Side-chain changes in a nanobody designed against a resolvase N-terminal domain protein

Target, a resolvase N-terminal domain protein from Bacillota: MPRRFQPIEQRAECHKRSVRKEWIEDLVVGETMKMVMDGKAIEAIVSMLMDLQDRDNVNVPLYEQQLREADTAISNLLNAIQQGILTRSTKERLEELEKRRDELENRLACEKLAKPKVSAEFMTFWLHRFRKLDVRQKSHRKMLIDTFINAIFLYDDKMVITFNYKEGTKTITFAELQEAISNKNGSDLDCLAAPS

Starting nanobody, numbered sequentially along the chain: QVQLQESGGGLVQAGGSLRLSCAASGTTVSTNTMGWYRQAPGKEREFVATIFDDGDTDYADSVKGRFTISRDNAKNTVYLQMNSLKPEDTAVYYCAVVRYIPGEIFGFDYYWGQGTQVTVSS

Co-folded model of the target and the binder:
């Protein structure tokens, strides 16, 4: 699931005030970890997931859409190659896309087979394992964000976080955001720099 | 290609013990989350035990204290030691690689073995 703040909201912020990507990630990771540590939040997530599992499986349409996107990208790249644009980059990109397509075909085939239900016990223990993650490591931070964050919306005066598997939003005001930014030693923020 | 082959099932009297084995190829048990599941006739497949890549283990409440999951990384094999067996433990037992795909609804992927029958007589 793509994170919206990186491709959409970064451009909107540049002509007023840039907020470093690192500061945004720190706040989002912090809120996600609070949710993971909250036993009532975990119970609510598990309850929602069990309810969704009792509905029709929605992953088949998702994989089918991603497979169509991969097929389209392959077709477009093959057209470019037929026009004489054959470079190391086009070859490498084609190999990536074909690998992705093969992966999606395998996932779709597995998903169409009857899948056993995920038990509430297993889901609860799986979610508890996120409590062990070290938020200082980039890969662990990415795993938290990819798992729990649906979208992040940046406004002139606030940031709004929406979550996977949880109703509601978290809103962080510009004043709260400024306090978090100013606590970072030696950092100047302006519209010209996006944090990496 | 991931392949899992279970063995060690059979008929055993209540109170007895069995050890199931799951030999893996096409994947490495020490770097994956591995699990045991079971399915009794007319019932849905249910979680039994998991061993995570870091060695942590978890168990269904119905088997805690009686079953132990372990692995032998040199043999690329996962085990389920089943003690104090009860007639309600009768099921086909399946080994699985459990892969979580972040950000997807029910983003658990399972690569299943063929299963091994365990029958516990009273």
């Amino acid at each position: 699931m793509p994170r919206r703040f990186q491709p959409i909201e970064q451009r909107a912020e540049c002509h007023k005030r840039s907020v470093r990507k690192e500061w945004i990630e720190d706040l989002v990771v912090g809120e996600t970890m609070k949710m993971v540590m909250d036993g009532k939040a975990i119970e609510a997530i598990v309850s929602m997931l069990m309810d969704l599992q009792d509905r029709d499986n929605v992953n088949v349409p998702l994989y089918e859409q991603q497979l169509r996107e991969a097929d389209t990208a392959i077709s477009n790249l093959l057209n470019a190659i037929q026009q004489g644009i054959l470079t190391r980059s086009t070859k490498e990109r084609l190999e990536e896309l074909e690998k992705r397509r093969d992966e999606l075909e395998n996932r779709l085939a597995c998903e169409k087979l009857a899948k056993p239900k995920v038990s509430a016990e297993f889901m609860t223990f799986w979610l508890h394992r996120f409590r062990k993650l070290d938020v200082r490591q980039k890969s662990h931070r990415k795993m938290l964000i990819d798992t729990f964050i649906n979208a992040i919306f940046l406004y002139d005066d606030k940031m709004v976080i929406t979550f996977n598997y949880k109703e509601g939003t978290k809103t962080i005001t510009f004043a709260e955001l400024q306090e978090a930014i100013s606590n970072k030693n030696g950092s100047d923020l302006d519209c010209l720099a996006a944090p990496s | 290609q991931v392949q899992l082959q279970e063995s060690g099932g059979g008929l055993v009297q209540a109170g007895g013990s069995l050890r199931l084995s799951c030999a893996a190829s096409g994947t490495t048990v020490s770097t994956n989350t591995m699990g045991w599941y079971r399915q009794a006739p007319g019932k849905e497949r249910e979680f039994v035990a998991t061993i995570f890549d870091d060695g942590d283990t978890d168990y269904a409440d119905s088997v805690k204290g009686r079953f132990t999951i372990s692995r032998d990384n040199a043999k690329n094999t996962v085990y389920l030691q089943m003690n104090s067996l009860k007639p309600e433990d009768t099921a086909v037992y399946y080994c699985a690689v459990v892969r979580y795909i972040p950000g997807e609804i029910f983003g658990f992927d399972y690569y299943w073995g063929q299963g091994t029958q365990v029958t516990v007589s009273s």

All structures and binding changes were computed, and none was measured experimentally.

1. In the D53E + F106R variant, the binder's predicted hold on the target was weaker. E53, in CDR2, replaced a residue that only grazed target R129, while CDR3 residue F106 had rested against target L49, L52 and Q53. The variant could not be placed reliably, possibly because charged arginine suited that leucine-rich surface poorly.

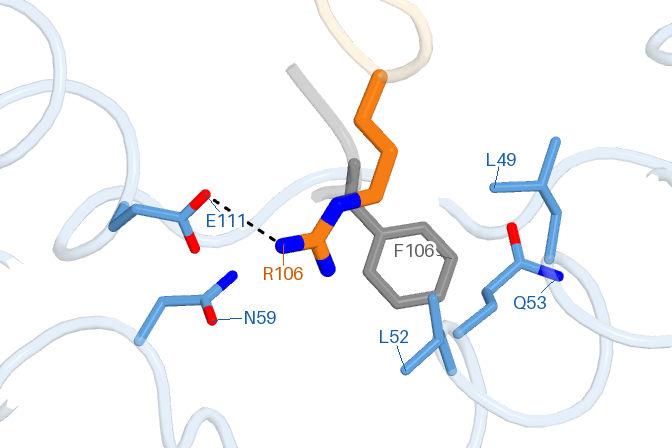
F106R near target L49, L52 and Q53, with the old side chain gray, the new one orange and target residues blue. In every panel, a dashed line is a polar contact in that particular model; some don't hold up in repeat predictions, and the text doesn't count them.

2. The binder bearing R99W + E104V, both in CDR3, was predicted to underperform the parent sequence. R99 had made no consistent contact, whereas E104 had formed a salt bridge with target R107 and a backbone hydrogen bond to target Y165. Valine cannot form that bridge, but without a dependable model the cause remained uncertain.

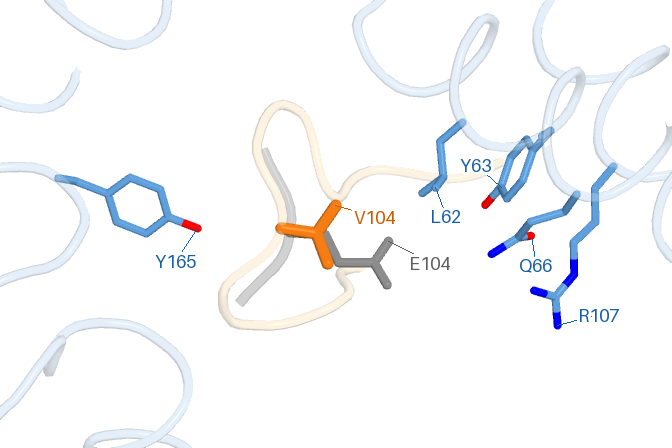
E104V with target Y63, R107 and Y165.

3. Against the target, R99L + E104Y made for a worse predicted binder, again with no trustworthy placement. As in variant 2, two charged CDR3 residues became uncharged, so the effects of the two positions could not be separated.

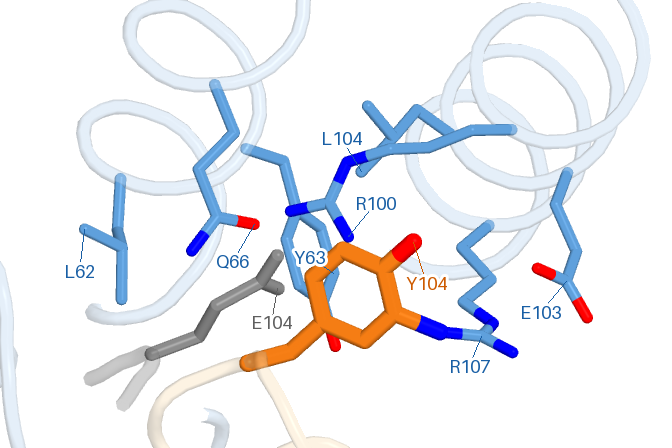
E104Y with target L62, Y63 and R107.

4. With D53E + D58F, both in CDR2, the predicted hold was much stronger, and this variant became the parent sequence. D58 had contacted only target F125, whereas F58 lay against target E121, F122 and F125 as the binder shifted. E53 still just brushed target R129. A phenyl ring probably suited the two phenylalanines better than a carboxylate did, although D58F was not tested alone.

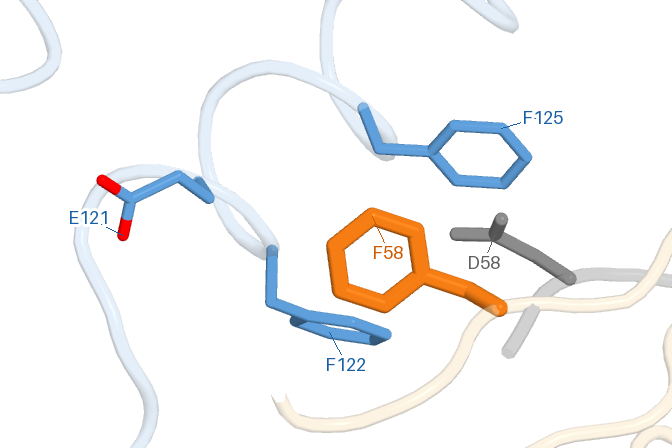
D58F with target E121, F122 and F125.

5. The binder carrying T50S + P102A was predicted to perform like the parent sequence, which was retained. Position 50 in CDR2 skimmed target F122 with either side chain. In CDR3, P102 had grazed target R107, and A102 grazed target D146, T147 and Y165. Such marginal contacts may explain why smaller residues were tolerated.

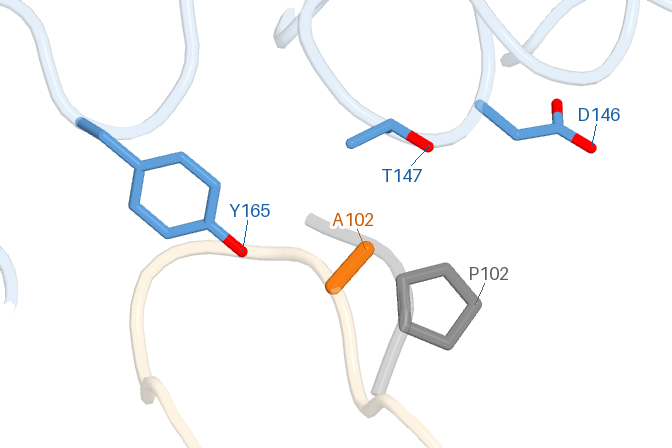
P102A with target D146, T147 and Y165, the old binder superimposed on the new pose.

6. F106P made for a better predicted binder and was carried forward. In the parent sequence, this CDR3 phenylalanine had contacted target L49, V118, F122, M123 and W126, while proline reached only target Q53 and V118. The binder shifted, bringing its T50 against target F122 and its Y100 into a hydrogen bond with target Y165. The local contacts did not explain the gain, but proline restricts the backbone and may have favored a better loop shape.

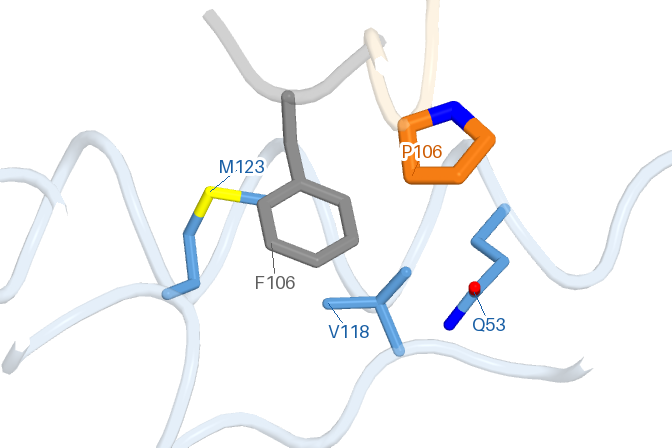
F106P with target Q53, V118 and M123, the old binder superimposed on the new pose.

7. In the Y100L + E104R variant, the predicted hold was stronger, and both CDR3 changes entered the parent sequence. L100 kept the tyrosine's contacts with target W126 and Y165, lost its hydrogen bond, and exchanged target T147 for M123. E104 had bridged to target R107 and K115 and hydrogen-bonded to target Y63, but lay near the like-charged target E111. After another shift of the binder, R104 paired its backbone with that of target Y165 and formed a salt bridge with target E167. Leucine's nonpolar fit, the new charge pair or both may have helped.

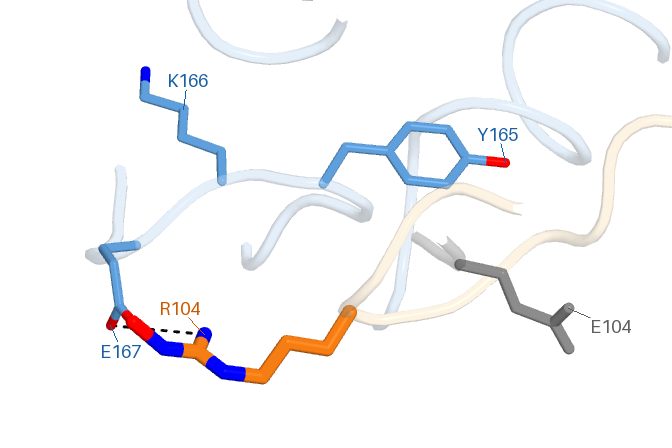
E104R with target Y165, K166 and E167, the old binder superimposed on the new pose.

8. The binder bearing T57Y + V98I was predicted to fall far below the parent sequence. The direct contacts changed little: position 57 in CDR2 still skimmed target F125, and position 98 in CDR3 still met target W126. Elsewhere, binder G103 lost its backbone bond to target Y165, and binder L100 and P106 left target M123 and I45, respectively. The added bulk may have displaced CDR3.

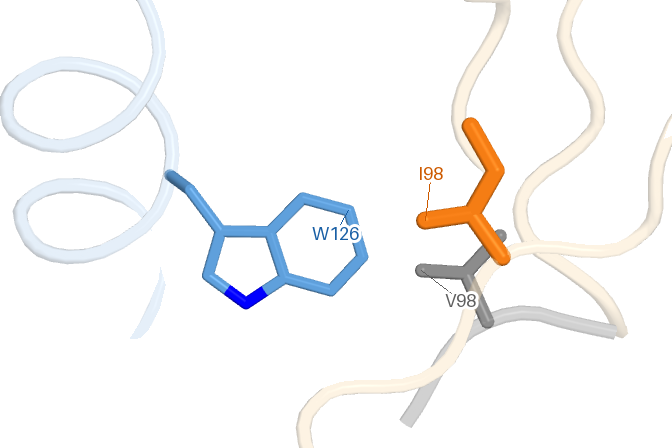
V98I with target W126.

9. F52L + I105T made for a much worse predicted binder. In CDR2, F52 had spanned target F122, F125, W126 and R129, of which leucine retained only F125. In CDR3, the smaller, polar T105 lost isoleucine's contact with target L52. Binder D54 and D56 also lost their salt bridges to target R129, suggesting that the ring at 52 had helped to position them.

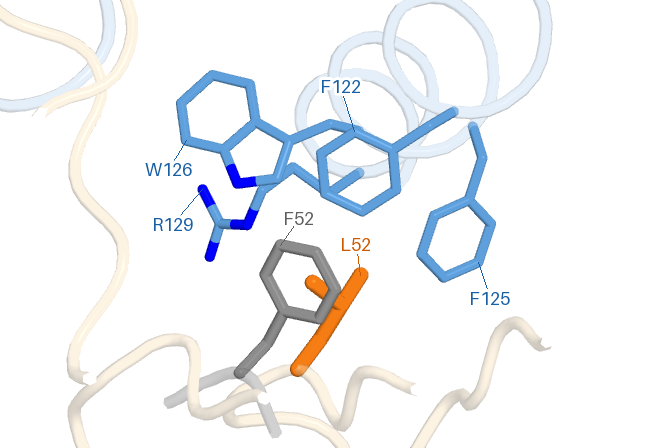
F52L with target F122, F125, W126 and R129.

10. In the T33A variant, the predicted hold was essentially unchanged, and the parent sequence was kept. Both residues at this CDR1 position rested on target W126, so a methyl group appeared sufficient and the threonine hydroxyl dispensable.

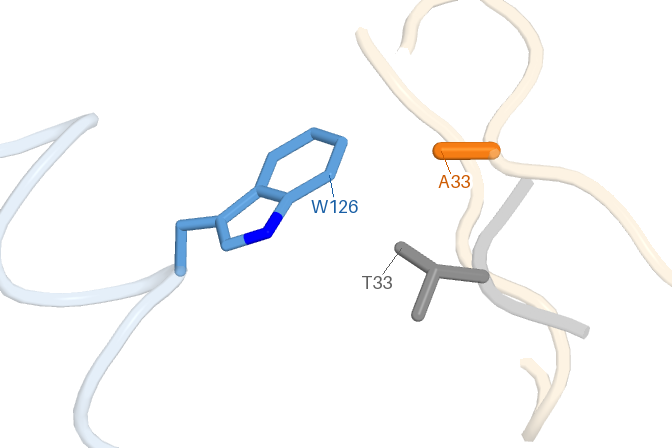
T33A with target W126.

11. The binder bearing D56E was predicted to perform like the parent sequence, and the change was not adopted. The longer CDR2 acid preserved the contact with target F125 and the salt bridges with target R129 and K132. These flexible basic side chains could probably accommodate either length.

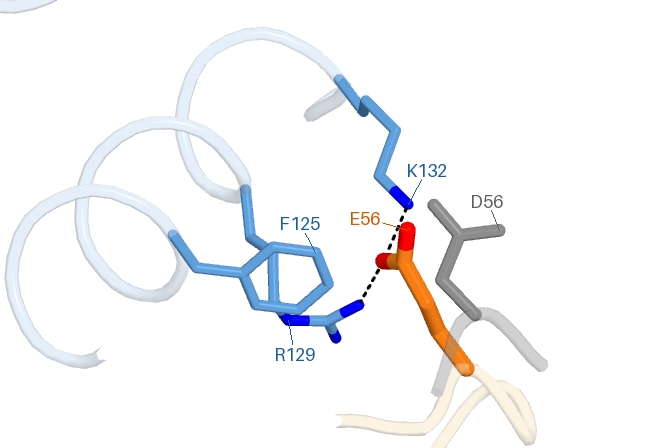
D56E with target F125, R129 and K132.

12. E53D + D56E left predicted binding about the same and was not retained. E56 behaved as before, while D53 turned a glancing contact with target R129 into a salt bridge. That arginine was already paired with the binder's acids at 54 and 56, so another partner may have added little. The indifference at position 53 also pointed to D58F as the likelier source of the gain in variant 4.

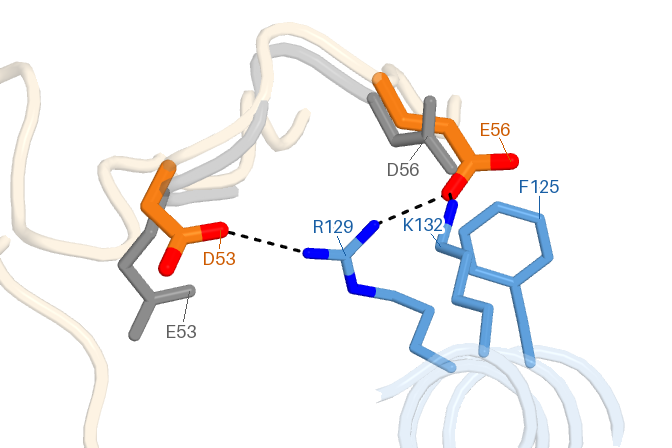
D56E and E53D with target F125, R129 and K132.

13. In the F52N + F108V variant, the predicted hold was much weaker. Like leucine, N52 kept only target F125, and the binder's salt bridges to target R129 disappeared. In CDR3, F108 had lain among target L49, V118, F122, M123 and W126, whereas V108 merely brushed target K115. Losing either ring could have contributed, since both had covered broad, largely nonpolar surfaces.

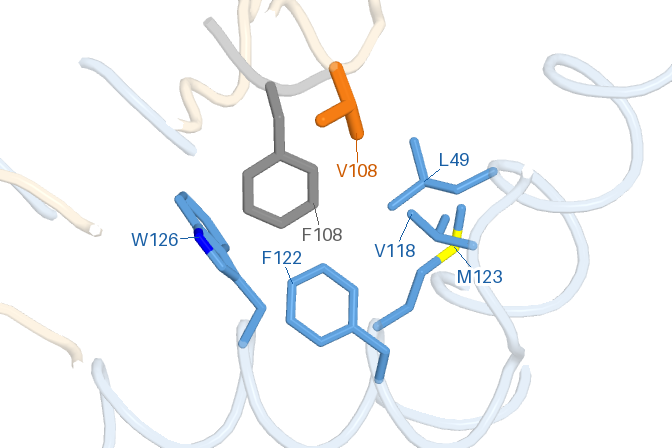
F108V with target L49, V118, F122, M123 and W126.

14. The binder bearing F52K + G107R was predicted to underperform the parent sequence by a wide margin. K52 touched target F125 and R129 and hydrogen-bonded to the F125 backbone, but lost target F122 and W126 and sat near target K132. In CDR3, G107 had grazed target L49, while the arginine replacing it met target Y63 and approached target K115. Both changes thus brought positive charges together, which was probably unfavorable, and the salt bridges to target R129 were again lost.

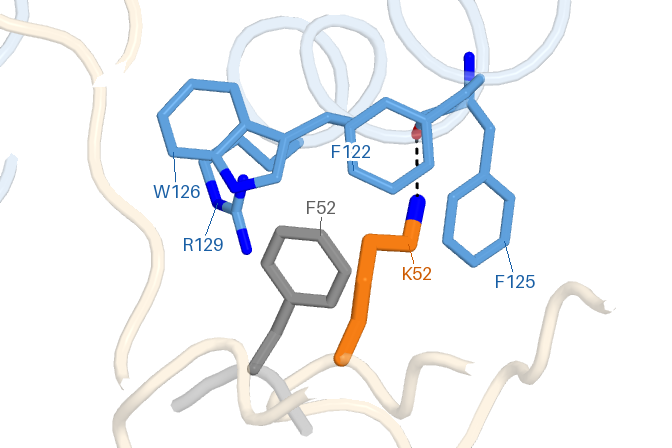
F52K with target F122, F125, W126 and R129.

15. D54Q + F108V made for a much worse predicted binder. Neutral Q54 in CDR2 could not keep the salt bridge with target R129. V108 only skimmed target V118, M123 and W126, which the phenylalanine had covered, and binder G103 lost its backbone bond to target Y165. Valine was probably too small for this site, although neither variant containing F108V isolated its effect.

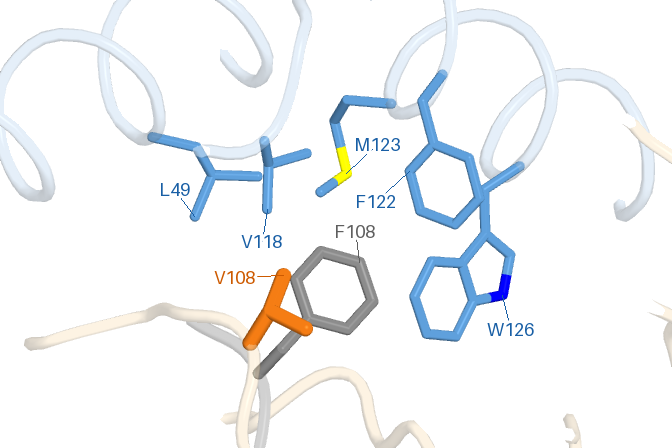
F108V with target L49, V118, F122, M123 and W126.

The best design was variant 7, which carried D53E + D58F + Y100L + E104R + F106P. It was predicted to bind far better than the starting nanobody, and its interface was modelled with confidence.

Final sequence: QVQLQESGGGLVQAGGSLRLSCAASGTTVSTNTMGWYRQAPGKEREFVATIFEDGDTFYADSVKGRFTISRDNAKNTVYLQMNSLKPEDTAVYYCAVVRLIPGRIPGFDYYWGQGTQVTVSS

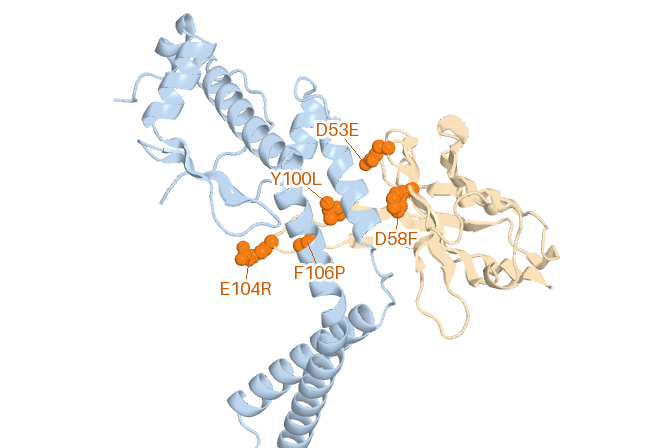
The final complex, with the target pale blue, the binder pale orange and side chains that differ from the start shown as orange spheres.

Overall, the predictions favored nonpolar coverage of target F122, M123, F125 and W126, chiefly by aromatic rings at binder positions 52, 58 and 108, supported by leucine at 100. In CDR3, they favored proline at 106, which finally lay against target I45, M48, L49 and Y165, and backbone hydrogen bonds from binder residues 101, 103 and 104 to target Y165. The preferred charge pairs were binder acids at 54 and 56 facing target R129 and K132, and binder R104 facing target E167. Alanine at 33 and either acid at 53 or 56 were tolerated. The predictions argued against replacing F52, shrinking F108 or I105, neutralizing D54, enlarging positions 57 and 98, and placing positive charge near target K115 or K132, although each of these was tested only alongside another change.